Engineer: The target is a HIRAN domain-containing protein from Eubacteriales.

Target sequence: MKEPENFIWIGETKEFDGDGYPSIKELIHKPIKEKEAVIQYLKNGKEIGYAPAIVRDVLNPEVHLPYLEFMHDGKYGWRSDLIYYVEKYDMELPQEFIDHALAQIQAKKEK

Starting minibinder: MKLSESFKKRVQKALDDYERKKEGKKVYVAIEGAEEPKLVKRLELRDDGVLVEFEDGGSVFIKDEMTIALFAAFLDKYIRVPKNAMVFKLNN

Here is the predicted structure of the unmutated complex.
């Protein structure tokens, strides 16, 4: 039986994950060509778990977000609010993840 | 089937880090078909899976390697976020 690969978190930030990570403010305004496809891919992730609490937009605290879910595709994991920051603020995503997501989308079309 | 030694080391590290850093955080497991999530009391890695003991006296044994890997990743993320309670969804 093949050992599962190390699970990789993306979208880690100072505001959620601590001082060892970049601030959301440093990660915004990084649009990608395949934005809508990648957003849809993120939305289709499977749920790992959740935190039963309301969260806010870190960059506009008057905006409340849905409760926090943790999602995955079997290799990468992300917070559900990552989708919001990518969509609204063009938050940066790792290129390795973008390449992976696009490859998964293409593989699904050919099946 | 027995878990590989390298996989067991990864999982054990996640369990140890969780125990050391949890600082009163509560982890719950939502079991499909159960009426409510169950509060975890104790976690134990074994050669063929992870034993999860609950405060209510019950337990579940996770044998699926992908599920174990997700649980370990969930615990590792949990000790970093500013939340006091999180629920892992255990799917069968």
């Amino acid at each position: 039986m093949k050992e599962p690969e190390n699970f990789i978190w993306i979208g880690e930030t100072k505001e959620f994950d601590g001082d060892g990570y970049p601030s959301i403010k440093e990660l915004i305004h990084k649009p990608i060509k395949e934005k809508e496809a990648v957003i849809q891919y993120l939305k289709n992730g499977k749920e790992i778990g959740y935190a039963p609490a309301i969260v806010r937009d870190v960059l506009n605290p008057e905006v409340h977000l849905p409760y926090l879910e943790f999602m995955h595709d079997g290799k990468y994991g992300w917070r559900s609010d990552l989708i919001y920051y990518v969509e609204k603020y063009d938050m940066e995503l790792p290129q390795e993840f973008i390449d992976h997501a696009l490859a998964q989308i293409q593989a699904k079309k050919e099946k | 089937m027995k878990l590989s030694e390298s996989f067991k080391k990864r999982v054990q590290k996640a369990l140890d880090d969780y125990e050391r850093k949890k600082e009163g955080k509560k982890v719950y497991v939502a079991i499909e078909g159960a009426e409510e999530p169950k509060l975890v009391k104790r976690l134990e890695l074994r050669d063929d899976g992870v034993l999860v003991e609950f405060e209510d006296g019950g337990s579940v044994f996770i044998k699926d390697e992908m599920t174990i890997a997700l649980f370990a990743a969930f615990l590792d993320k949990y000790i970093r976020v500013p939340k006091n309670a999180m629920v892992f969804k255990l799917n069968n």

Analyst: All structures and outcomes here come from computation rather than experiment.

Engineer: Is Lys77→Asp, in the binder's second helix, likely to hurt the interaction?

Analyst: Yes, it is predicted to hurt, so the starting design remains the current lead. Lysine lies against target Trp9 and Phe70 and forms salt bridges with Glu12 and Asp17. Aspartate keeps the aromatic contacts and pairs with target Arg79, but loses both original bridges and puts a negative charge beside Asp17, probably a poor trade.

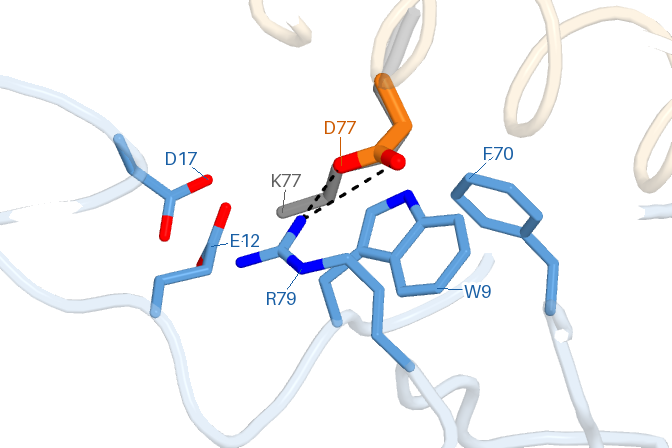
Lys77→Asp, with the old side chain gray, the new one orange, and target Trp9, Glu12, Asp17, Phe70 and Arg79 blue. These views use one predicted model apiece and draw its polar contacts as dashes; only those that persist from model to model count as bonds in the text.

Engineer: How does Arg10→Lys, in the first helix, affect recognition of the target?

Analyst: Predicted recognition is essentially the same, and the lead keeps Arg10. Arginine makes a salt bridge with target Glu3 and hydrogen bonds to Asn6 and the Pro4 backbone, whereas lysine only grazes Glu5. Those polar links apparently contribute little.

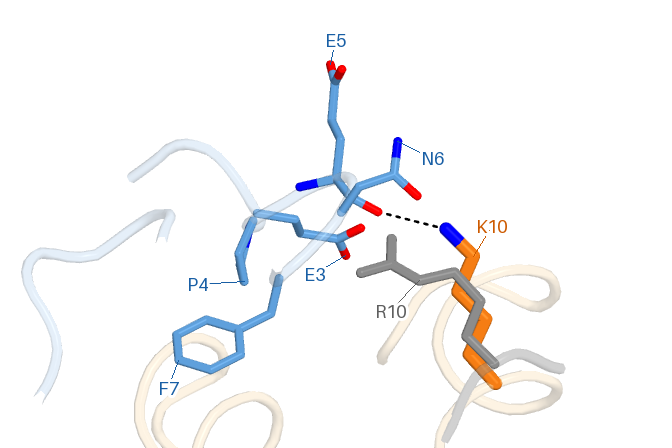
Arg10→Lys beside target residues Glu3 through Phe7.

Engineer: Does Ala69→Leu, in the second helix, hurt or help binding?

Analyst: It helps in the model, and this variant becomes the current lead. Alanine hardly reaches target Pro4, while leucine rests against target Phe7. Covering that ring plausibly outweighs the contacts that binder Phe7 and Arg10 lose with Pro4.

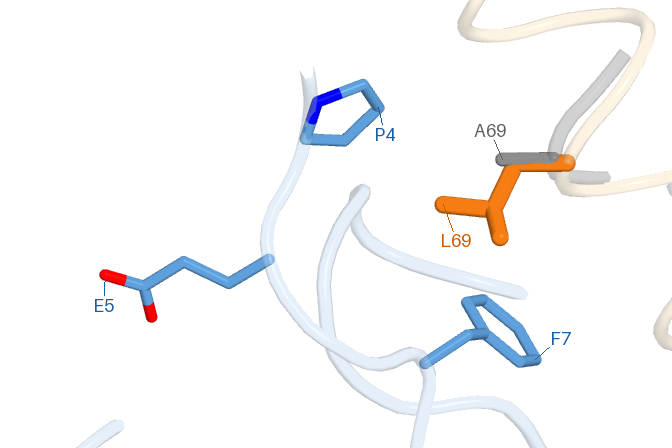
Ala69→Leu with target Pro4, Glu5 and Phe7.

Engineer: Would you class Phe74→Trp, in the same helix, as affinity-enhancing, affinity-reducing or neutral?

Analyst: Affinity-reducing, by prediction, so Phe74 stays. Phenylalanine sits against target Ile48 and Gly49; tryptophan meets Ile48 and Phe70. Meanwhile, binder Leu70, Ala73 and Lys77 lose their packing against target Ile48, Trp9 and Phe70, respectively. The larger ring seems to disturb its neighbours' fit.

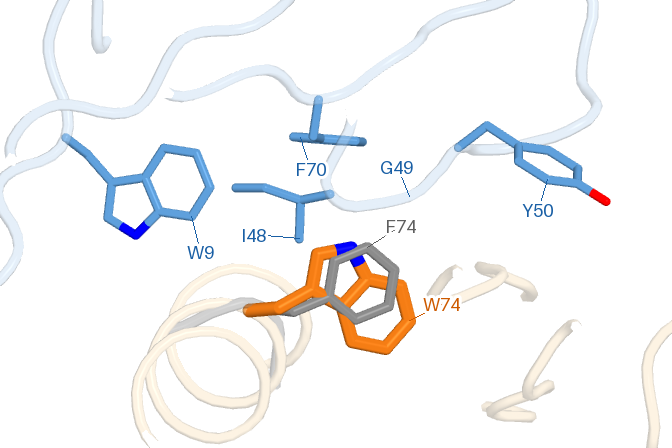
Phe74→Trp among target Trp9, Ile48, Gly49, Tyr50 and Phe70.

Engineer: Should Met86→Glu, in the fifth strand, go into affinity maturation?

Analyst: No, it is predicted to undermine binding severely. Methionine contacts target Ala51 and Phe70, and glutamate retains only Ala51. The likely cost is losing the aromatic contact while placing a charge on a nonpolar surface.

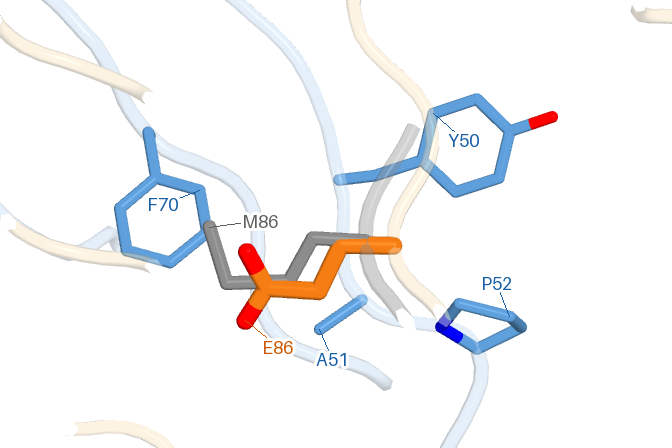
Met86→Glu near target Tyr50, Ala51, Pro52 and Phe70.

Engineer: Would Ala73→Gly, in the second helix, harm the interaction?

Analyst: Yes, the modelled interaction weakens, so alanine stays. Its methyl group nestles against target Phe7 and Trp9. Glycine preserves the backbone hydrogen bond to Trp9 but has no side chain to offer those rings, and its flexibility may also destabilise the helix.

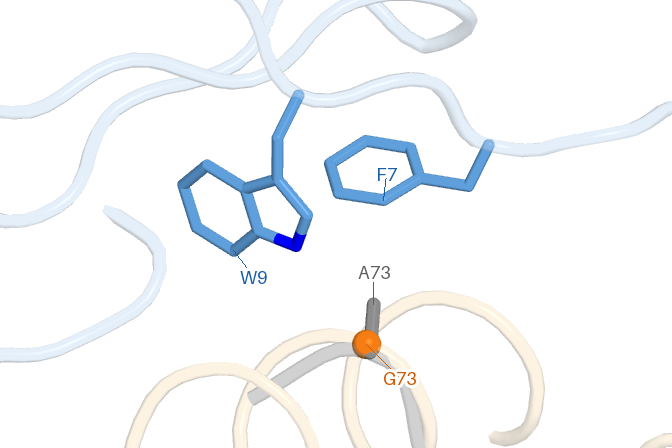
Ala73→Gly with target Phe7 and Trp9.

Engineer: What does Phe7→Lys, in the binder's first helix, do to recognition?

Analyst: Recognition is predicted to suffer, and the substitution is dropped. Binder Phe7 has no consistent target contact in the current lead, and lysine merely brushes target Pro4. The effect may be indirect: binder Leu69 loses contact with target Phe7, and Ala73 loses its hydrogen bond to target Trp9.

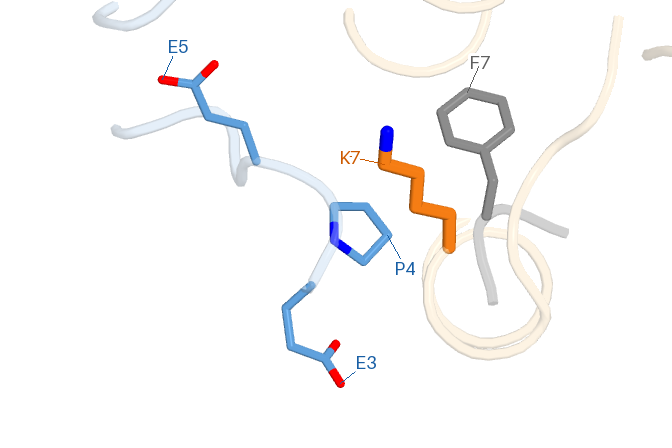
Binder Phe7→Lys near target Glu3, Pro4 and Glu5.

Engineer: Does Arg80→Lys, in the second helix, help or hurt?

Analyst: Neither, according to the prediction, so Arg80 remains. Both side chains form a salt bridge with target Glu12 and a hydrogen bond to Tyr21, suggesting that either positive group serves.

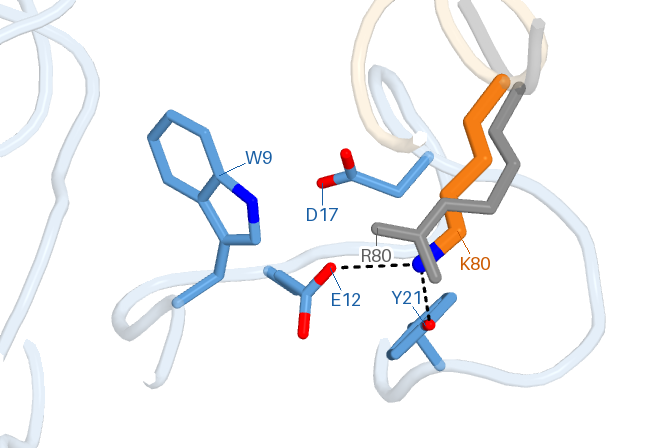
Arg80→Lys with target Trp9, Glu12, Asp17 and Tyr21.

Engineer: How would you classify Phe88→Ile, in the fifth strand?

Analyst: As strongly affinity-reducing in the model, so it is not kept. Phenylalanine lies against target Ile48, while isoleucine only skims Ile48 and Gly49. Although still hydrophobic, the shorter, branched side chain apparently cannot cover the same surface.

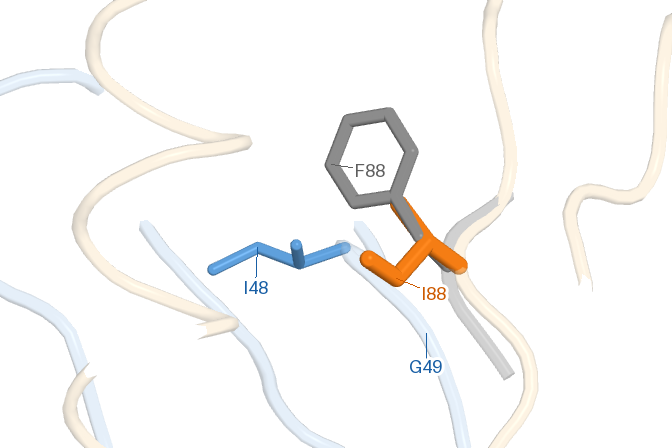
Phe88→Ile beside target Ile48 and Gly49.

Engineer: Should Phe88→Tyr be carried forward?

Analyst: No, computed binding weakens, though less than with isoleucine. Tyrosine keeps the contact with target Ile48, while binder Ala73 loses its hydrogen bond to target Trp9. The added hydroxyl may be poorly accommodated, but the local contacts don't explain the result.

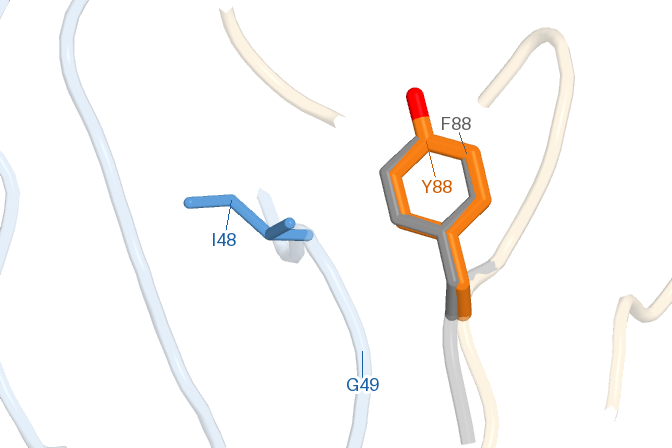
Phe88→Tyr beside target Ile48 and Gly49.

Engineer: Is Phe7→Asn in the binder likely to damage the interaction?

Analyst: Yes, damage is predicted, and the lead is unchanged. Asparagine makes glancing contact with target Glu5, where phenylalanine has no stable partner, but binder Met66 and Leu69 lose touch with target Gly74 and Phe7, respectively. Together with the lysine variant, this suggests that the binder's ring helps position the second helix.

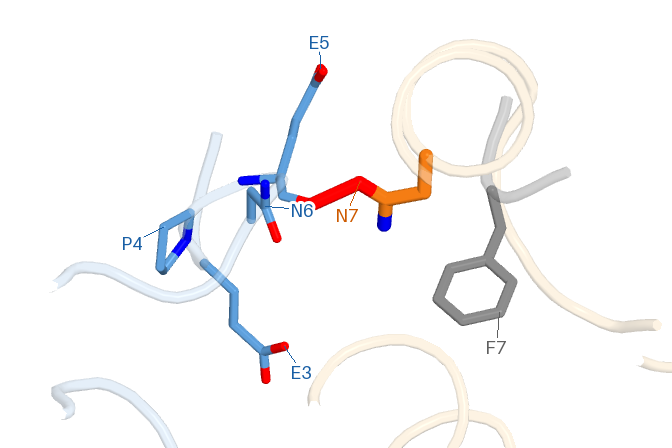
Binder Phe7→Asn near target residues Glu3 through Asn6.

Engineer: How does recognition respond to Lys77→Trp?

Analyst: It suffers in the prediction, so Lys77 stays. Tryptophan still contacts target Trp9 and Phe70 and adds Arg79, but cannot form the salt bridges to Glu12 and Asp17. Binder Phe74 also loses contact with target Ile48. Both replacements for Lys77 give up those bridges, which points to the positive charge as important.

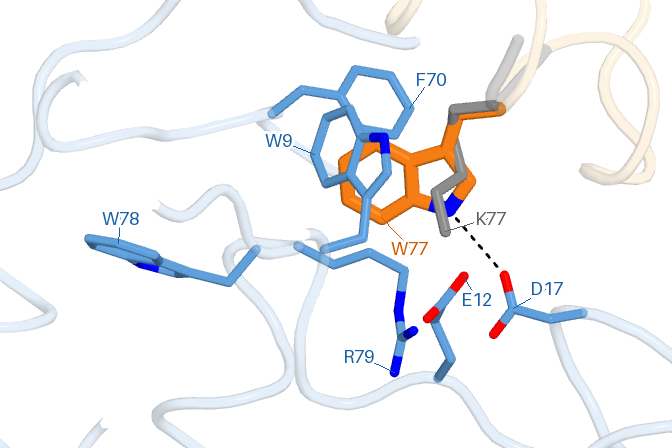
Lys77→Trp among target Trp9, Glu12, Asp17, Phe70 and Arg79.

Engineer: Does Glu65→Pro, at the start of the second helix, hurt or help?

Analyst: It helps predicted binding and joins Leu69 in the current lead. Glutamate scarcely meets target Pro4, whereas proline settles against Met1, Lys2 and Glu3. Binder Ser4, Phe7 and Arg10 also gain contacts with this end of the target. Proline is often tolerated in a helix's first turn, and its rigid ring may give the target's loop a firmer surface to rest on.

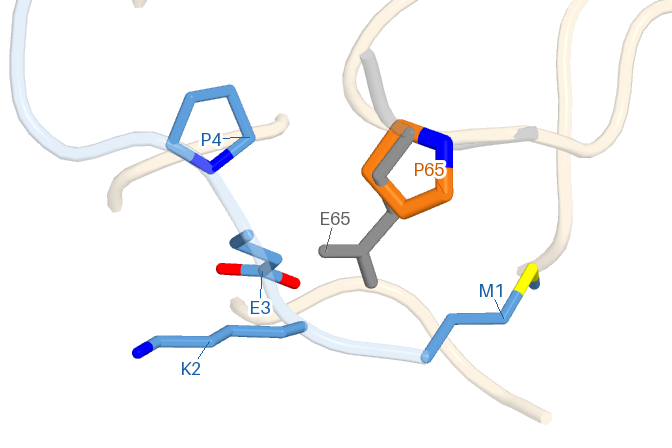
Glu65→Pro with target Met1, Lys2, Glu3 and Pro4.

Engineer: Is Ala73→Ile affinity-enhancing, affinity-reducing or neutral?

Analyst: Neutral, as modelled, so the lead keeps alanine. Isoleucine still contacts target Phe7 and Trp9 but loses the backbone hydrogen bond to Trp9. Among other shifts, binder Met66 gains contact with target Phe7 and binder Arg80 loses its salt bridges. Comparison with glycine suggests that nonpolar contact matters more at this position than the hydrogen bond.

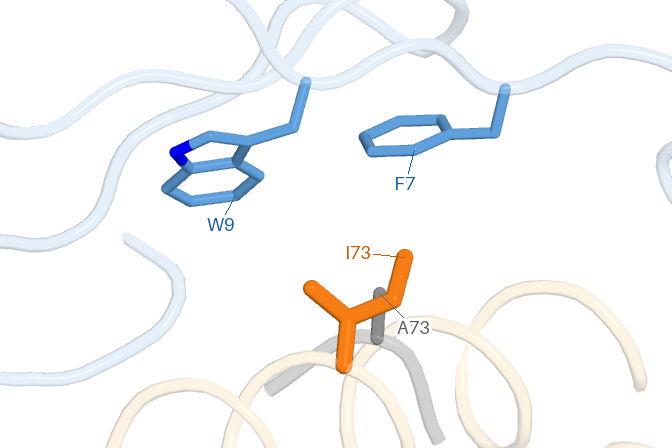
Ala73→Ile with target Phe7 and Trp9.

Engineer: Does Lys89→Arg, in the fifth strand, belong in affinity maturation?

Analyst: It is optional, since predicted binding is unaffected, and Lys89 stays. Either residue lies along target Glu47 and Tyr50, forms a salt bridge with Glu47 and pairs backbone to backbone with Ile48.

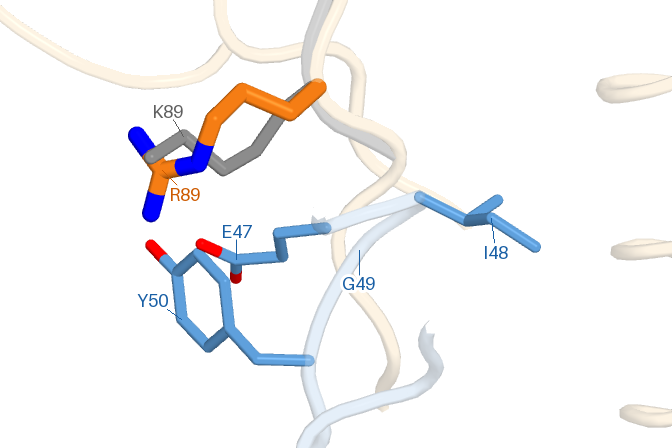
Lys89→Arg alongside target residues Glu47 through Tyr50.

Engineer: Is Val81→Ser, in the loop after the second helix, likely to hurt the interaction?

Analyst: No, it is expected to help, and the current lead now includes Ser81. Both valine and serine contact target Phe16. The gains appear nearby, where binder Lys77 and Lys83 now reach Phe16 and Arg80 rests against target Asp17. The smaller residue may let this region settle closer.

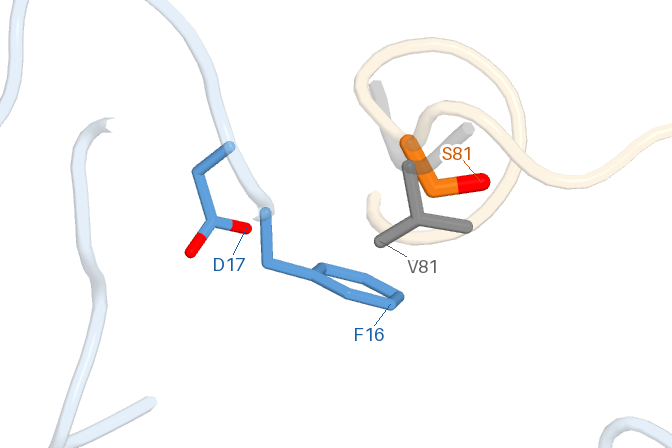
Val81→Ser near target Phe16 and Asp17.

Engineer: What effect does Lys63→Ile, in the loop before that helix, have on recognition?

Analyst: Computed recognition looks much the same, so Lys63 is retained. Neither residue makes lasting contact with the target, which probably explains the tolerance.

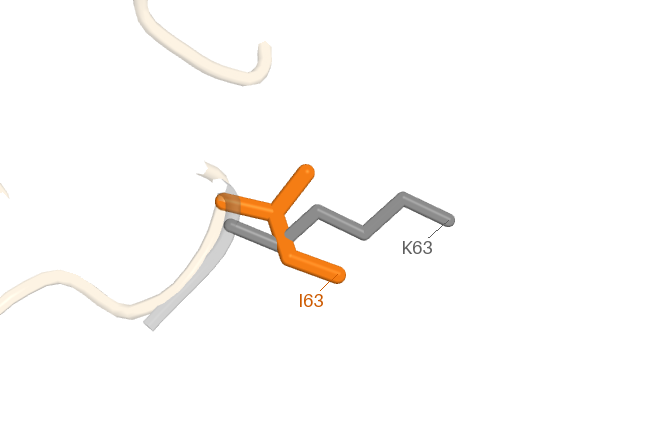
Lys63→Ile, with no target residue close enough to be drawn.

Engineer: With Pro65 and Ser81 now present, does Arg80→Lys hurt or help?

Analyst: Again neither, by prediction, and arginine stays. Lysine keeps the salt bridge to target Glu12, the hydrogen bond to Tyr21 and contact with Asp17. It gives up arginine's bridge to Asp17 and packing against Tyr21, so those appear dispensable.

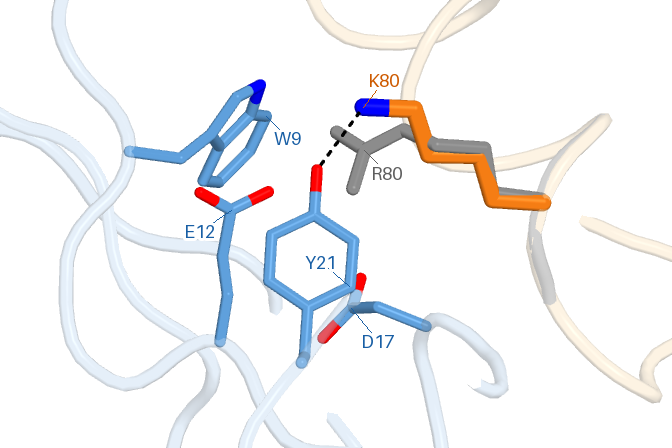
Arg80→Lys among target Trp9, Glu12, Asp17 and Tyr21.

Engineer: How would you classify Phe74→Arg?

Analyst: As sharply affinity-reducing in the prediction, so it is set aside. In the current lead, phenylalanine covers target Ile48, Gly49 and Phe70. Arginine still reaches Ile48 and Phe70, but probably pays heavily for bringing a charge into that nonpolar patch. Binder Ala73, Lys77 and Arg80 also lose interactions with target Trp9, Phe16 and Glu12, respectively.

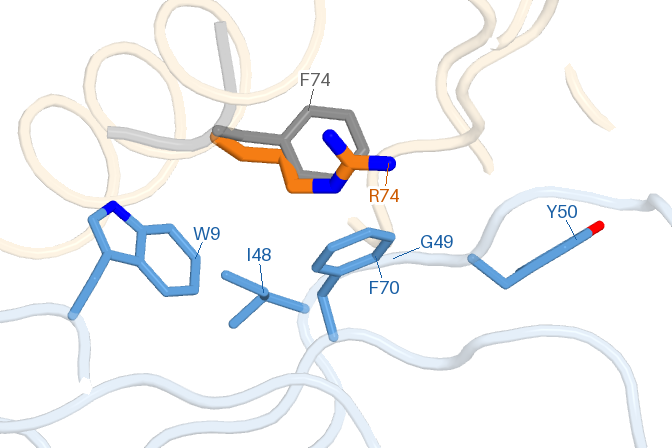
Phe74→Arg among target Trp9, Ile48, Gly49, Tyr50 and Phe70.

Engineer: Which design ranks best overall?

Analyst: The one combining Glu65→Pro, Ala69→Leu and Val81→Ser. It is predicted to bind far better than the start, and its interface is modelled with confidence.

Its sequence: MKLSESFKKRVQKALDDYERKKEGKKVYVAIEGAEEPKLVKRLELRDDGVLVEFEDGGSVFIKDPMTILLFAAFLDKYIRSPKNAMVFKLNN

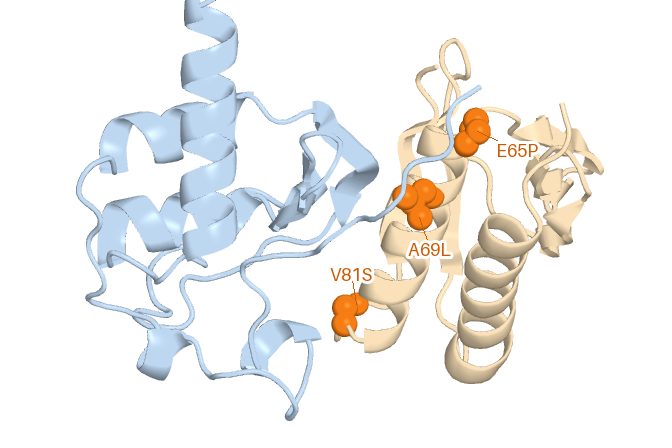
The final complex, with the target pale blue, the binder pale orange and the side chains that differ from the start as orange spheres.

Engineer: What does this target want from a binder?

Analyst: The predictions favour a nonpolar core supplied by the binder's second helix and fifth strand. Binder Phe74, Met86 and Phe88 cover the target surface formed by Ile48, Gly49, Ala51 and Phe70. Leucine at binder position 69 and alanine or isoleucine at 73 suit the patch around target Phe7 and Trp9.

Around that core, they favour lysine at binder position 77, facing target Glu12 and Asp17, and accept lysine or arginine at 80 and 89. They also prefer proline at 65 against the target's N-terminal loop, serine at 81 beside target Phe16, and phenylalanine at binder position 7, perhaps as structural support.

The largest predicted losses come from a charge at binder position 74 or 86, or from isoleucine at 88. Also best avoided are glycine at 73, polar residues at 7 and loss of the positive charge at 77. Even tryptophan at 74 and tyrosine at 88 are disfavoured, so phenylalanine is the preferred ring at both.